Sequence Changes at the Interface of an Antibody Fv and a DUF1292 Domain

The target is a DUF1292 domain-containing protein from Brevibacillus, and the binder is an antibody Fv. The surface it covers centres on the strand A79 to I83 and the chain end that follows, S84 to L88. Hydrophobic residues (V80, L81, I83, L87, L88) form its middle, while acidic ones (D32, D60, E62, D72, E86) are scattered around them. Y10 and the stretch from T27 to D32 complete one side, and F53 lies near D72 and V80.

Binder residues carry the prefix H: or L: for the heavy or light chain and are numbered sequentially along each chain; residues without a prefix belong to the target. No measured affinities support what is said here about binding: structures and outcomes alike are computed.

Target sequence: MKFYELHDPYYALIKAPDKNEAIKVYTEHVADDDGTLHEEIREVDRDYALVSFSKGSTEDNEKVPIKEILDDFTKDGSAVLLISRELL

Starting design: VH: DVQLQESGPGLVKPSQSLSLTCTVTGYSPTSYYYYNWIRQFPGNKLEWMGYIDTYGGKGYNPSLKSRISITRDTSKNQFFLQLNSVTTEDTATYYCAIANPKRYYWGQGTLVTVSA VL: DIVLTQSPTIMSVSPGEKVTLTCSASSSVSTSDLYWYQQKPGSSPKVWIYSTSNLASGVPARFSGSGSGTSYSLTISSMEAEDAASYFCLQTTQLPLTFGGGTKLELK

Co-folded model of the target and the binder:
């Protein structure tokens, strides 16, 4: 599995096997493709992705256990790991 | 189509706990969402109570943080509100809502009356 | 907490008139984080405008949103009967999320 970031129109960190699947996941769950996503998507290192995910998953009042963070990070299949904070 | 439905007791006595369930249907469980509880008081004032996200991250309104708990059951597509030590001032319509940048959904709301 | 103030509490408008609803914030709100909700009696609030100026699906083109910093507005270019509702602004720049007190828009 590889890890990808997109920043525009909304931030997302995506786990996917390749760039094309990452764009598919982004357009399904985050935002439509305005024709620029292939040029804007960036692969990031696994260590960077894990640290970023762990920080996003532990914000506010209660910390998520490290085991749950690792279980979610290593889970099979493509996923949105972080998303822009559009809470409501 | 995504639908949210609140369920729970409509009447709660003071000093007891209010417990509500939001059942979500019609969406992929692999999607990322923020799962919120919001209430609307008599007189129409809206108050955000808190959220839980897909990965268990939480945030609560500080006005409620000693009394509130929001949890999820991912296997049943449900999330829950518990509000402890209620008073008549907690009488409101309670809404569940889920959101991400692409999607925003609210339930129909359920009235909870706190009365002796 | 960011306090959102909406004035007036009630506004009566004749059909076809231009309507401007305002939302003032006690401190700066990012334009990506300012929302407008419409609520009709007996129904839940509905996202009407997101990120200051983007219309939610199904919202008529006569609606628009604008603003930045501490001053935001929702405009209806020509009032229709179906636009009569309560309108709330919401900020998501910081926790806790806060709503304005609402403006009830009535048809004259």
């Amino acid at each position: 599995m590889k890890f990808y970031e997109l920043h525009d129109p909304y931030y997302a960190l995506i786990k996917a096997p390749d760039k094309n699947e990452a764009i598919k996941v982004y357009t399904e769950h985050v935002a439509d493709d305005d024709g620029t996503l292939h040029e804007e998507i960036r692969e990031v290192d696994r260590d960077y992705a894990l640290v970023s995910f762990s920080k996003g998953s532990t914000e506010d009042n209660e910390k998520v256990p490290i085991k749950e963070i690792l279980d979610d990070f290593t889970k099979d299949g493509s996923a949105v790991l972080l998303i822009s904070r559009e809470l409501l | 189509d995504v639908q949210l439905q609140e369920s729970g007791p409509g009447l709660v006595k003071p000093s007891q706990s209010l417990s509500l369930t939001c059942t979500v249907t019609g969406y992929s469980p692999t999607s990322y969402y923020y799962y919120n509880w919001i209430r609307q008081f008599p007189g129409n004032k809206l108050e955000w109570m808190g959220y839980i996200d897909t990965y268990g991250g939480k945030g609560y309104n500080p006005s409620l943080k000693s009394r509130i708990s929001i949890t999820r059951d991912t296997s049943k597509n449900q999330f829950f509100l518990q509000l402890n030590s209620v008073t008549t001032e907690d009488t409101a319509t309670y809404y569940c809502a889920i959101a991400n940048p692409k999607r925003y959904y609210w339930g129909q709301g359920t009235l909870v009356t706190v009365s002796a | 907490d960011i306090v959102l103030t909406q004035s007036p509490t009630i506004m009566s408008v004749s059909p076809g008139e231009k309507v401007t609803l305002t939302c003032s914030a006690s401190s700066s709100v990012s334009t990506s984080d300012l929302y407008w909700y419409q609520q009709k009696p007996g129904s839940s609030p509905k996202v009407w405008i997101y990120s200051t100026s983007n219309l939610a699906s199904g919202v008529p083109a006569r609606f628009s949103g604008s603003g930045s910093g501490t001053s935001y507005s929702l405009t209806i270019s020509s009032m229709e009967a179906e636009d009569a509702a309560s309108y709330f602004c919401l900020q998501t720049t910081q926790l806790p999320l806060t709503f304005g007190g609402g403006t009830k828009l009535e048809l004259k």

In the starting model, heavy-chain tyrosines cover much of the strand, H:K102 forms a salt bridge with D32, and residues of both chains pack on L88. Each step below is compared with the template, the best design so far.

1. Step 1 combines H:Y60->T in CDR-H2 with H:P101->W in CDR-H3. The double variant scores far below the template, which is kept. In the template, H:P101 packs on Y10, I83 and E86, whereas H:Y60 only just reaches N61. The variant yields no reliable pose, so its new contacts cannot be read. Tryptophan is much larger than proline and may not fit this site, but the two substitutions are not separated.

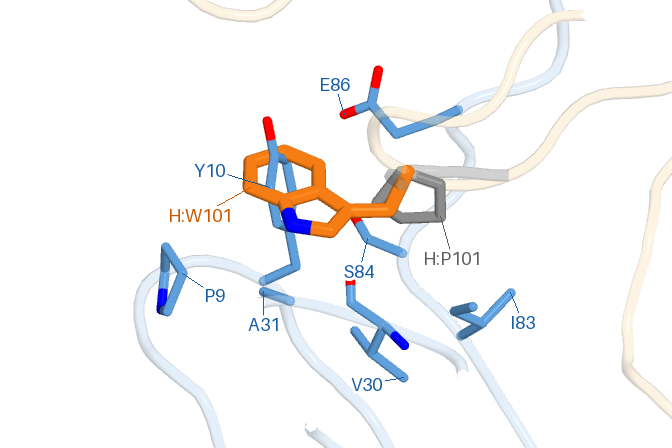
Close-up of H:P101->W laid onto the earlier design's pose, with the old side chain in gray, the new one in orange and target residues P9, Y10, V30, A31, I83, S84 and E86 in blue. Each close-up shows one of several predicted models, with close polar atoms joined by dashes; only those that persist from model to model count as bonds in the text.

2. The substitution in step 2 is L:Q94->E, in CDR-L3. It scores level with the template, which remains in place. Neither glutamine nor glutamate holds a steady contact with the target, although elsewhere H:Y51 gains an H-bond to R85. The added negative charge probably matters little because the side chain lies away from the target.

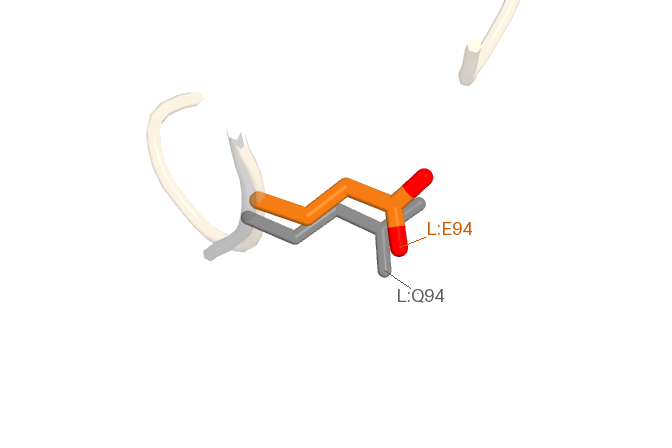
Close-up of L:Q94->E, with no target residue close enough to be drawn.

3. Step 3 pairs H:P101->Y in CDR-H3 with L:S32->R in CDR-L1. The pair is predicted to bind far more weakly than the template, and neither substitution is retained. The template's H:P101 packs on Y10, I83 and E86, and L:S32 makes only slight contact with E86. Again the model gives no dependable pose. A bulky aromatic ring in place of the compact proline may be poorly accommodated, though the arginine could equally contribute.

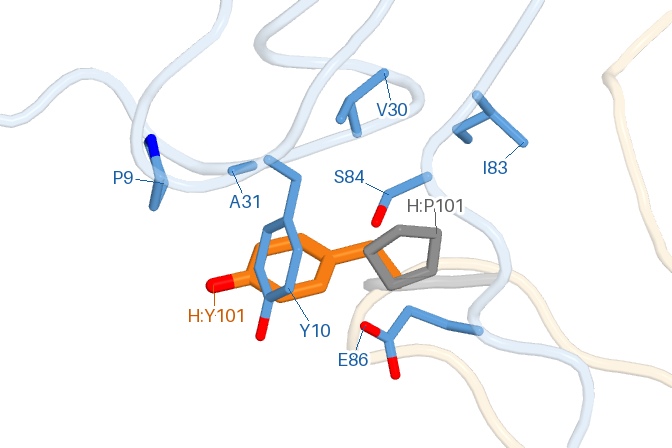
Close-up of H:P101->Y laid onto the earlier design's pose, with target residues P9, Y10, V30, A31, I83, S84 and E86.

4. In step 4, H:G59->S in CDR-H2 is joined by L:S51->R in CDR-L2. Together they score above the template and become the new one. The serine at H:59 lies marginally near N61, where glycine lay near D60. The change at L:51 is more substantial: serine had no steady target contact, while arginine packs on Y10, H-bonds to it and forms a salt bridge with E86. The attraction between opposite charges is a plausible reason for the gain, but the pair was not split. Some contacts are also lost, including the H-bond from H:S31 to H29.

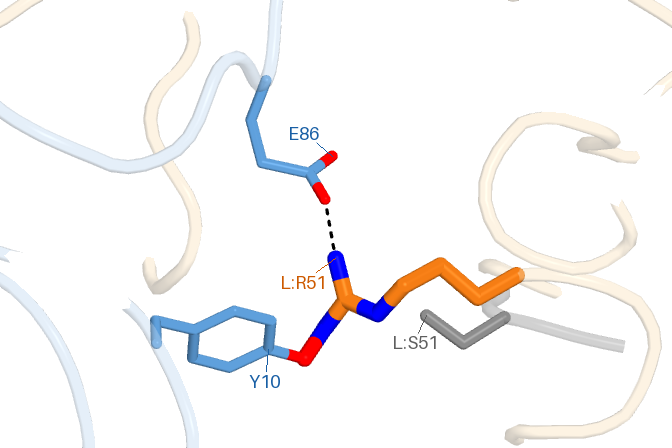
Close-up of L:S51->R, with target residues Y10 and E86.

5. Step 5 makes one substitution, H:Y104->R, in CDR-H3. The variant is predicted to bind more tightly than the template and replaces it. Tyrosine H-bonds to E86 and packs on L88. Arginine keeps the packing on L88, adds a side-chain H-bond to that residue's backbone, and meets E86 through a salt bridge. Exchanging a neutral partner for a positively charged one beside an acidic residue probably accounts for the improvement.

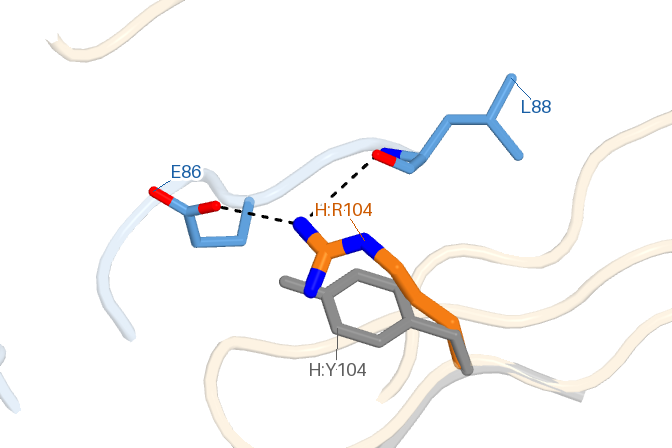
Close-up of H:Y104->R, with target residues E86 and L88.

6. L:L97->I, in CDR-L3, is the substitution in step 6. Its score is essentially that of the template, so the template stands. Leucine and isoleucine both pack on L87 and L88. Around them, L:T92 gains packing on L87, while H:Y51 loses its H-bond to R85 and L:F99 its packing on L88. The two side chains are similar in size and equally hydrophobic, which likely explains the small effect.

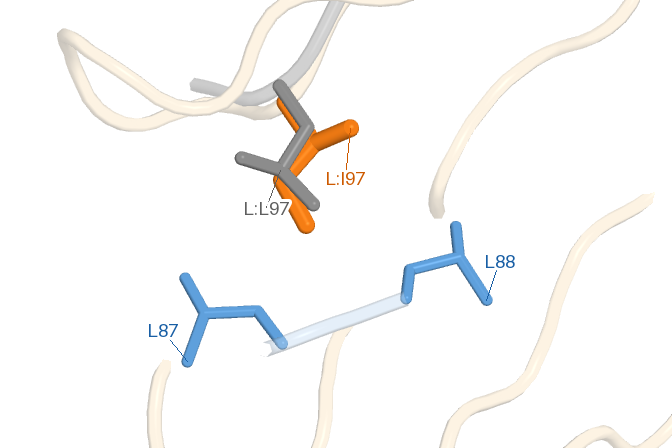
Close-up of L:L97->I, with target residues L87 and L88.

7. Step 7 brings together H:Y34->M in CDR-H1 and L:L97->S in CDR-L3. This combination scores far below the template and is set aside. Methionine still packs on R85 and L87, as tyrosine does. Serine, however, makes only slight contact with L87 and loses L88, and H:Y32 no longer packs on L81 and L82. Reduced hydrophobic cover may be part of the cause, but the data do not apportion the loss between the two positions.

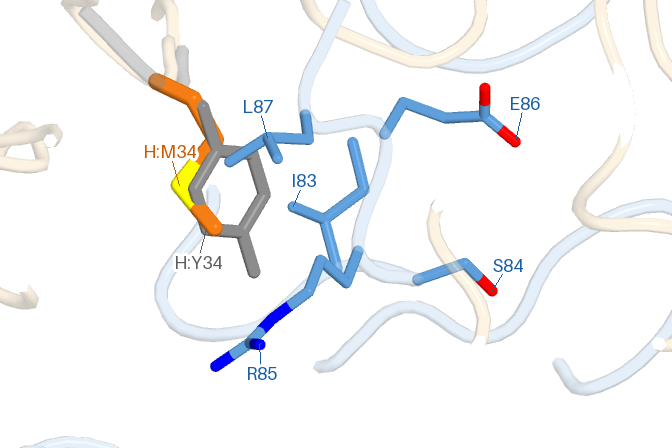
Close-up of H:Y34->M, with target residues I83, S84, R85, E86 and L87.

8. Two substitutions make up step 8: H:A99->I in CDR-H3 and L:Y50->L in the light-chain framework. The variant is predicted to bind more weakly than the template, which is retained. Isoleucine packs on E86, L87 and L88, where alanine packs on L88 alone, and L:50 shifts from the edge of Y10 to the edge of E86. Yet H:R104 loses its packing on L88 and H:Y51 its H-bond to R85. The larger side chain at H:99 may crowd its neighbours, although L:Y50->L could also play a part.

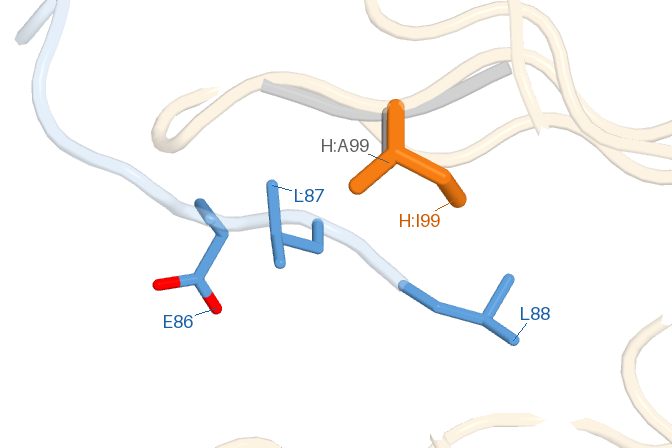
Close-up of H:A99->I, with target residues E86, L87 and L88.

9. Step 9 tests L:Y35->N, in CDR-L1. No meaningful difference from the template is predicted, and the tyrosine stays. Tyrosine H-bonds to E86; asparagine instead H-bonds through its side chain to the backbone of L88, while L:F99 loses its packing there. One polar contact seems to stand in for another.

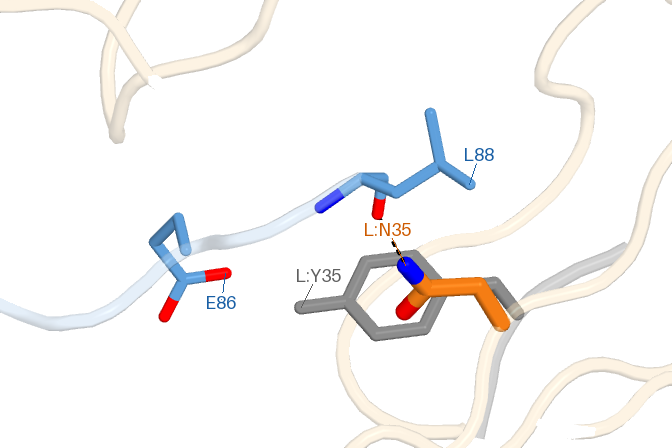
Close-up of L:Y35->N, with target residues E86 and L88.

10. H:Y34->S, in CDR-H1, stands alone in step 10. It scores far below the template, which is unchanged. The tyrosine packs on R85 and L87, but the serine variant gives no trustworthy pose from which to read replacement contacts. Serine is small and lacks an aromatic ring, so it probably cannot fill the space that tyrosine occupies.

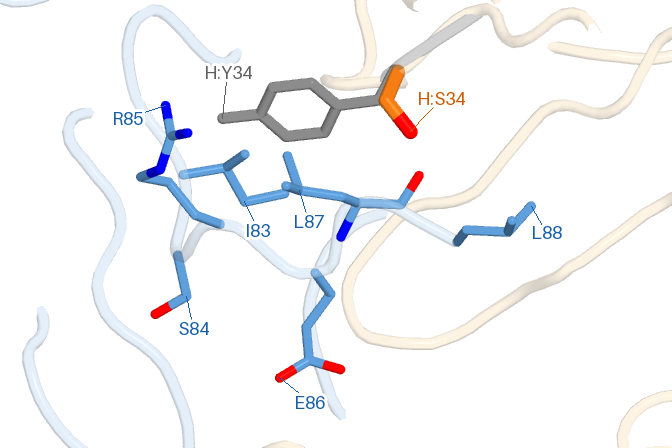
Close-up of H:Y34->S laid onto the earlier design's pose, with target residues I83, S84, R85, E86, L87 and L88.

11. Step 11 couples H:N36->T in CDR-H1 with H:G56->F in CDR-H2. The result is predicted to bind more weakly than the template, so both original residues remain. Threonine preserves asparagine's contacts, a side-chain H-bond to the backbone of L87 and packing on L88, and residue H:56 stays only marginally near V64. The recorded losses are at H:T30, which gives up packing on S78 and a backbone-to-backbone H-bond with V80. Neither substitution's own contacts explain the decline.

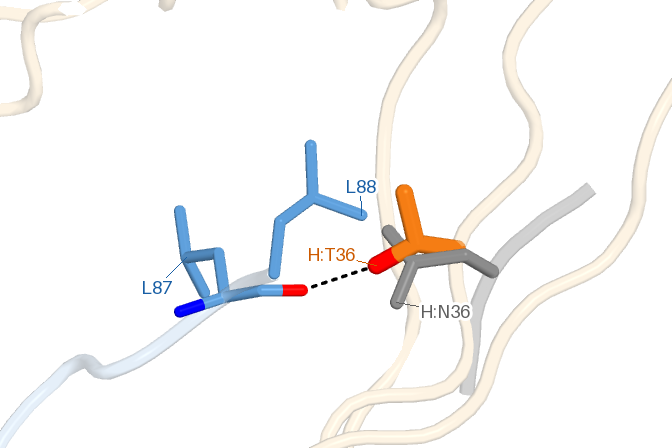
Close-up of H:N36->T, with target residues L87 and L88.

12. The change in step 12 is H:T30->D, in CDR-H1. It scores about the same as the template and is not adopted. Threonine packs on V25, H29, S78 and A79. Aspartate keeps only the packing on H29 but gains an H-bond to it, and the backbone-to-backbone H-bond with V80 survives. The new polar contact may offset the lost packing.

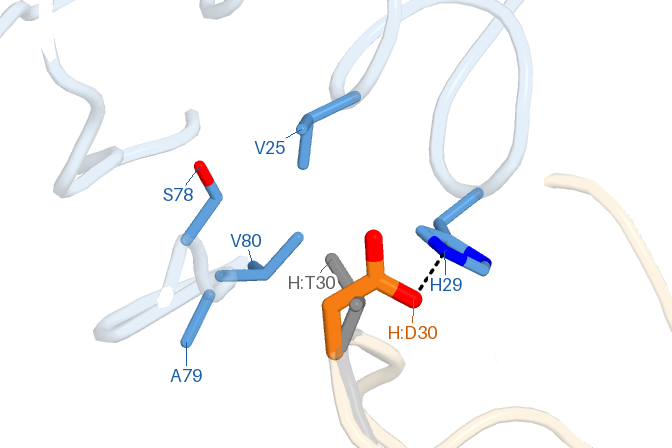
Close-up of H:T30->D, with target residues V25, H29, S78, A79 and V80.

13. Step 13 unites H:Y55->K in CDR-H2 with L:L97->Q in CDR-L3. The pair is predicted to bind far more weakly than the template, which is kept. Tyrosine packs on F53, D72, V80 and L81, and its side chain H-bonds to the backbone of V80. Lysine moves to F53, G56 and L82, with H-bonds to the backbone of F53 and G56, while glutamine keeps L87 but loses L88. Replacing two largely hydrophobic contacts with polar side chains is a likely cost, of which the shares are unknown.

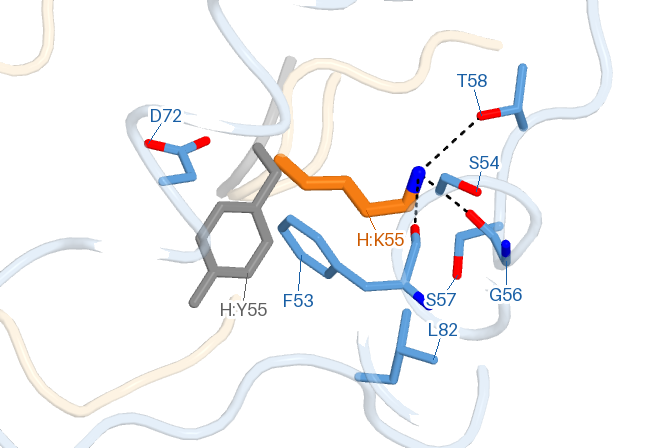
Close-up of H:Y55->K, with target residues F53, S54, G56, S57, T58, D72 and L82.

14. In step 14 the substitution is L:Y50->F, in the light-chain framework. The score matches the template's closely, and the template is left as it is. Both side chains sit at the margin of Y10. Phenylalanine keeps the aromatic ring and lacks only the hydroxyl, which appears to matter little here.

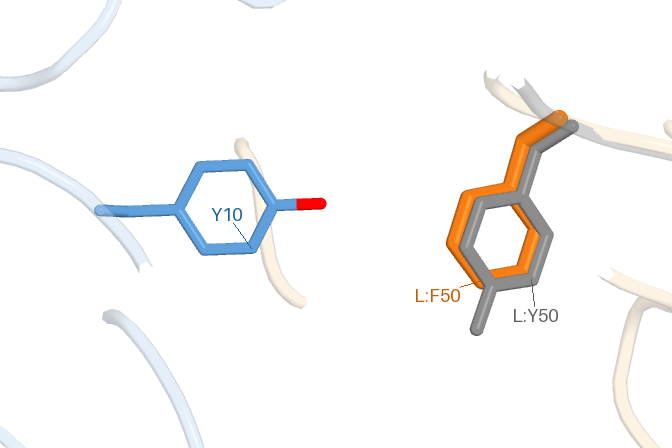
Close-up of L:Y50->F, with target residue Y10.

15. Step 15 consists of H:G56->P, in CDR-H2. The variant scores far below the template and is not carried forward. Glycine lies marginally near V64 and proline near E68, so the direct contact is slight in both cases. The larger changes are in CDR-H1: H:T30 loses its packing on S78 and its backbone-to-backbone H-bond with V80, and H:S31 no longer packs on H29. Rigid proline in place of flexible glycine may disturb the loop.

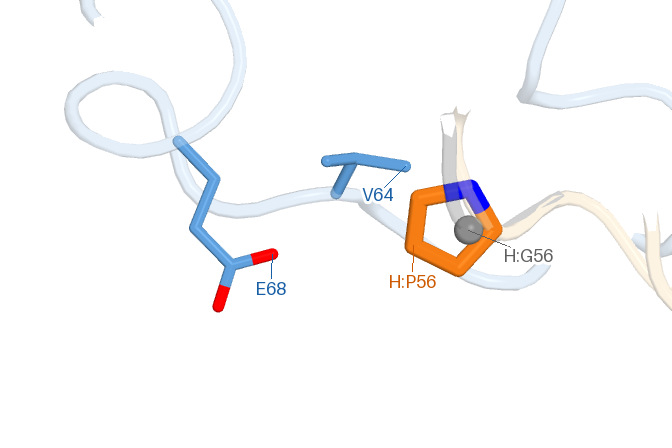
Close-up of H:G56->P, with target residues V64 and E68.

16. Step 16 introduces L:L34->F, in CDR-L1. It scores on a par with the template, which again stands. Neither leucine nor phenylalanine has a steady target contact, so a small effect is unsurprising.

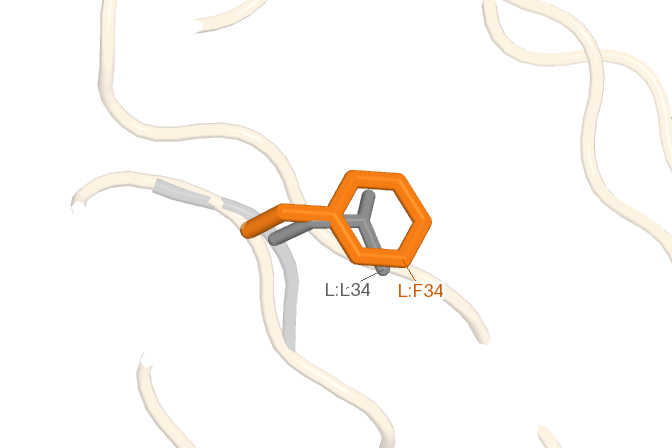
Close-up of L:L34->F, with no target residue close enough to be drawn.

The best design is therefore the starting Fv with H:G59->S, L:S51->R and H:Y104->R. It is predicted to bind far more tightly than the starting design.

Final design: VH: DVQLQESGPGLVKPSQSLSLTCTVTGYSPTSYYYYNWIRQFPGNKLEWMGYIDTYGGKSYNPSLKSRISITRDTSKNQFFLQLNSVTTEDTATYYCAIANPKRRYWGQGTLVTVSA VL: DIVLTQSPTIMSVSPGEKVTLTCSASSSVSTSDLYWYQQKPGSSPKVWIYRTSNLASGVPARFSGSGSGTSYSLTISSMEAEDAASYFCLQTTQLPLTFGGGTKLELK

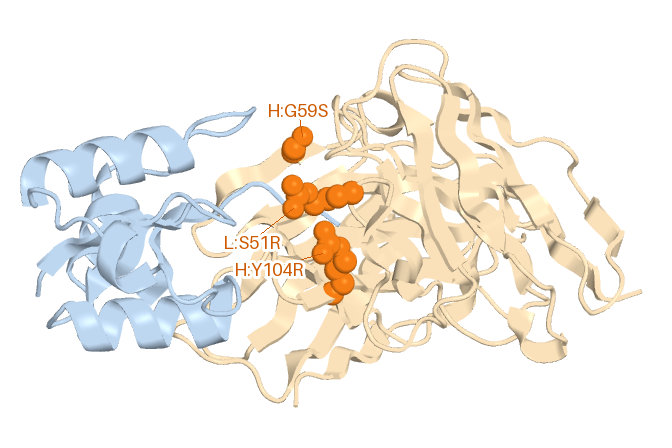
The whole final complex, with the target in pale blue, the binder in pale orange and the side chains that differ from the start shown as orange spheres.

For this target, the predictions favor positive charge near E86. H:Y104->R supports this directly and L:S51->R less certainly, since it arrived with H:G59->S. In the final model H:R104 holds the salt bridge with E86, while L:R51 H-bonds to Y10.

The hydrophobic strand and chain end favor well-fitted aromatic and aliphatic side chains. H:Y34 should stay aromatic: serine alone is strongly unfavorable, and methionine fares badly in a pair. H:Y55 is best kept for its contacts with F53, V80 and L81, though its only replacement was tested alongside another change. At L:97, leucine and isoleucine perform alike, whereas serine and glutamine appear only in much weaker pairs. This suggests, without proving, a need for an aliphatic residue.

Compact residues also appear valuable. Large aromatics at H:P101 occur only in strongly disfavored pairs, and isoleucine at H:A99 in a weaker one. H:G56 should not become proline, and phenylalanine there is also doubtful. Contacts alone recommend keeping H:K102, which pairs with D32, and H:N36, which reaches the backbone of L87. By contrast, the particular changes tried at H:T30, L:L34, L:Y35 and L:Q94, and phenylalanine at L:Y50, make little predicted difference, so these positions offer some freedom but no demonstrated gain.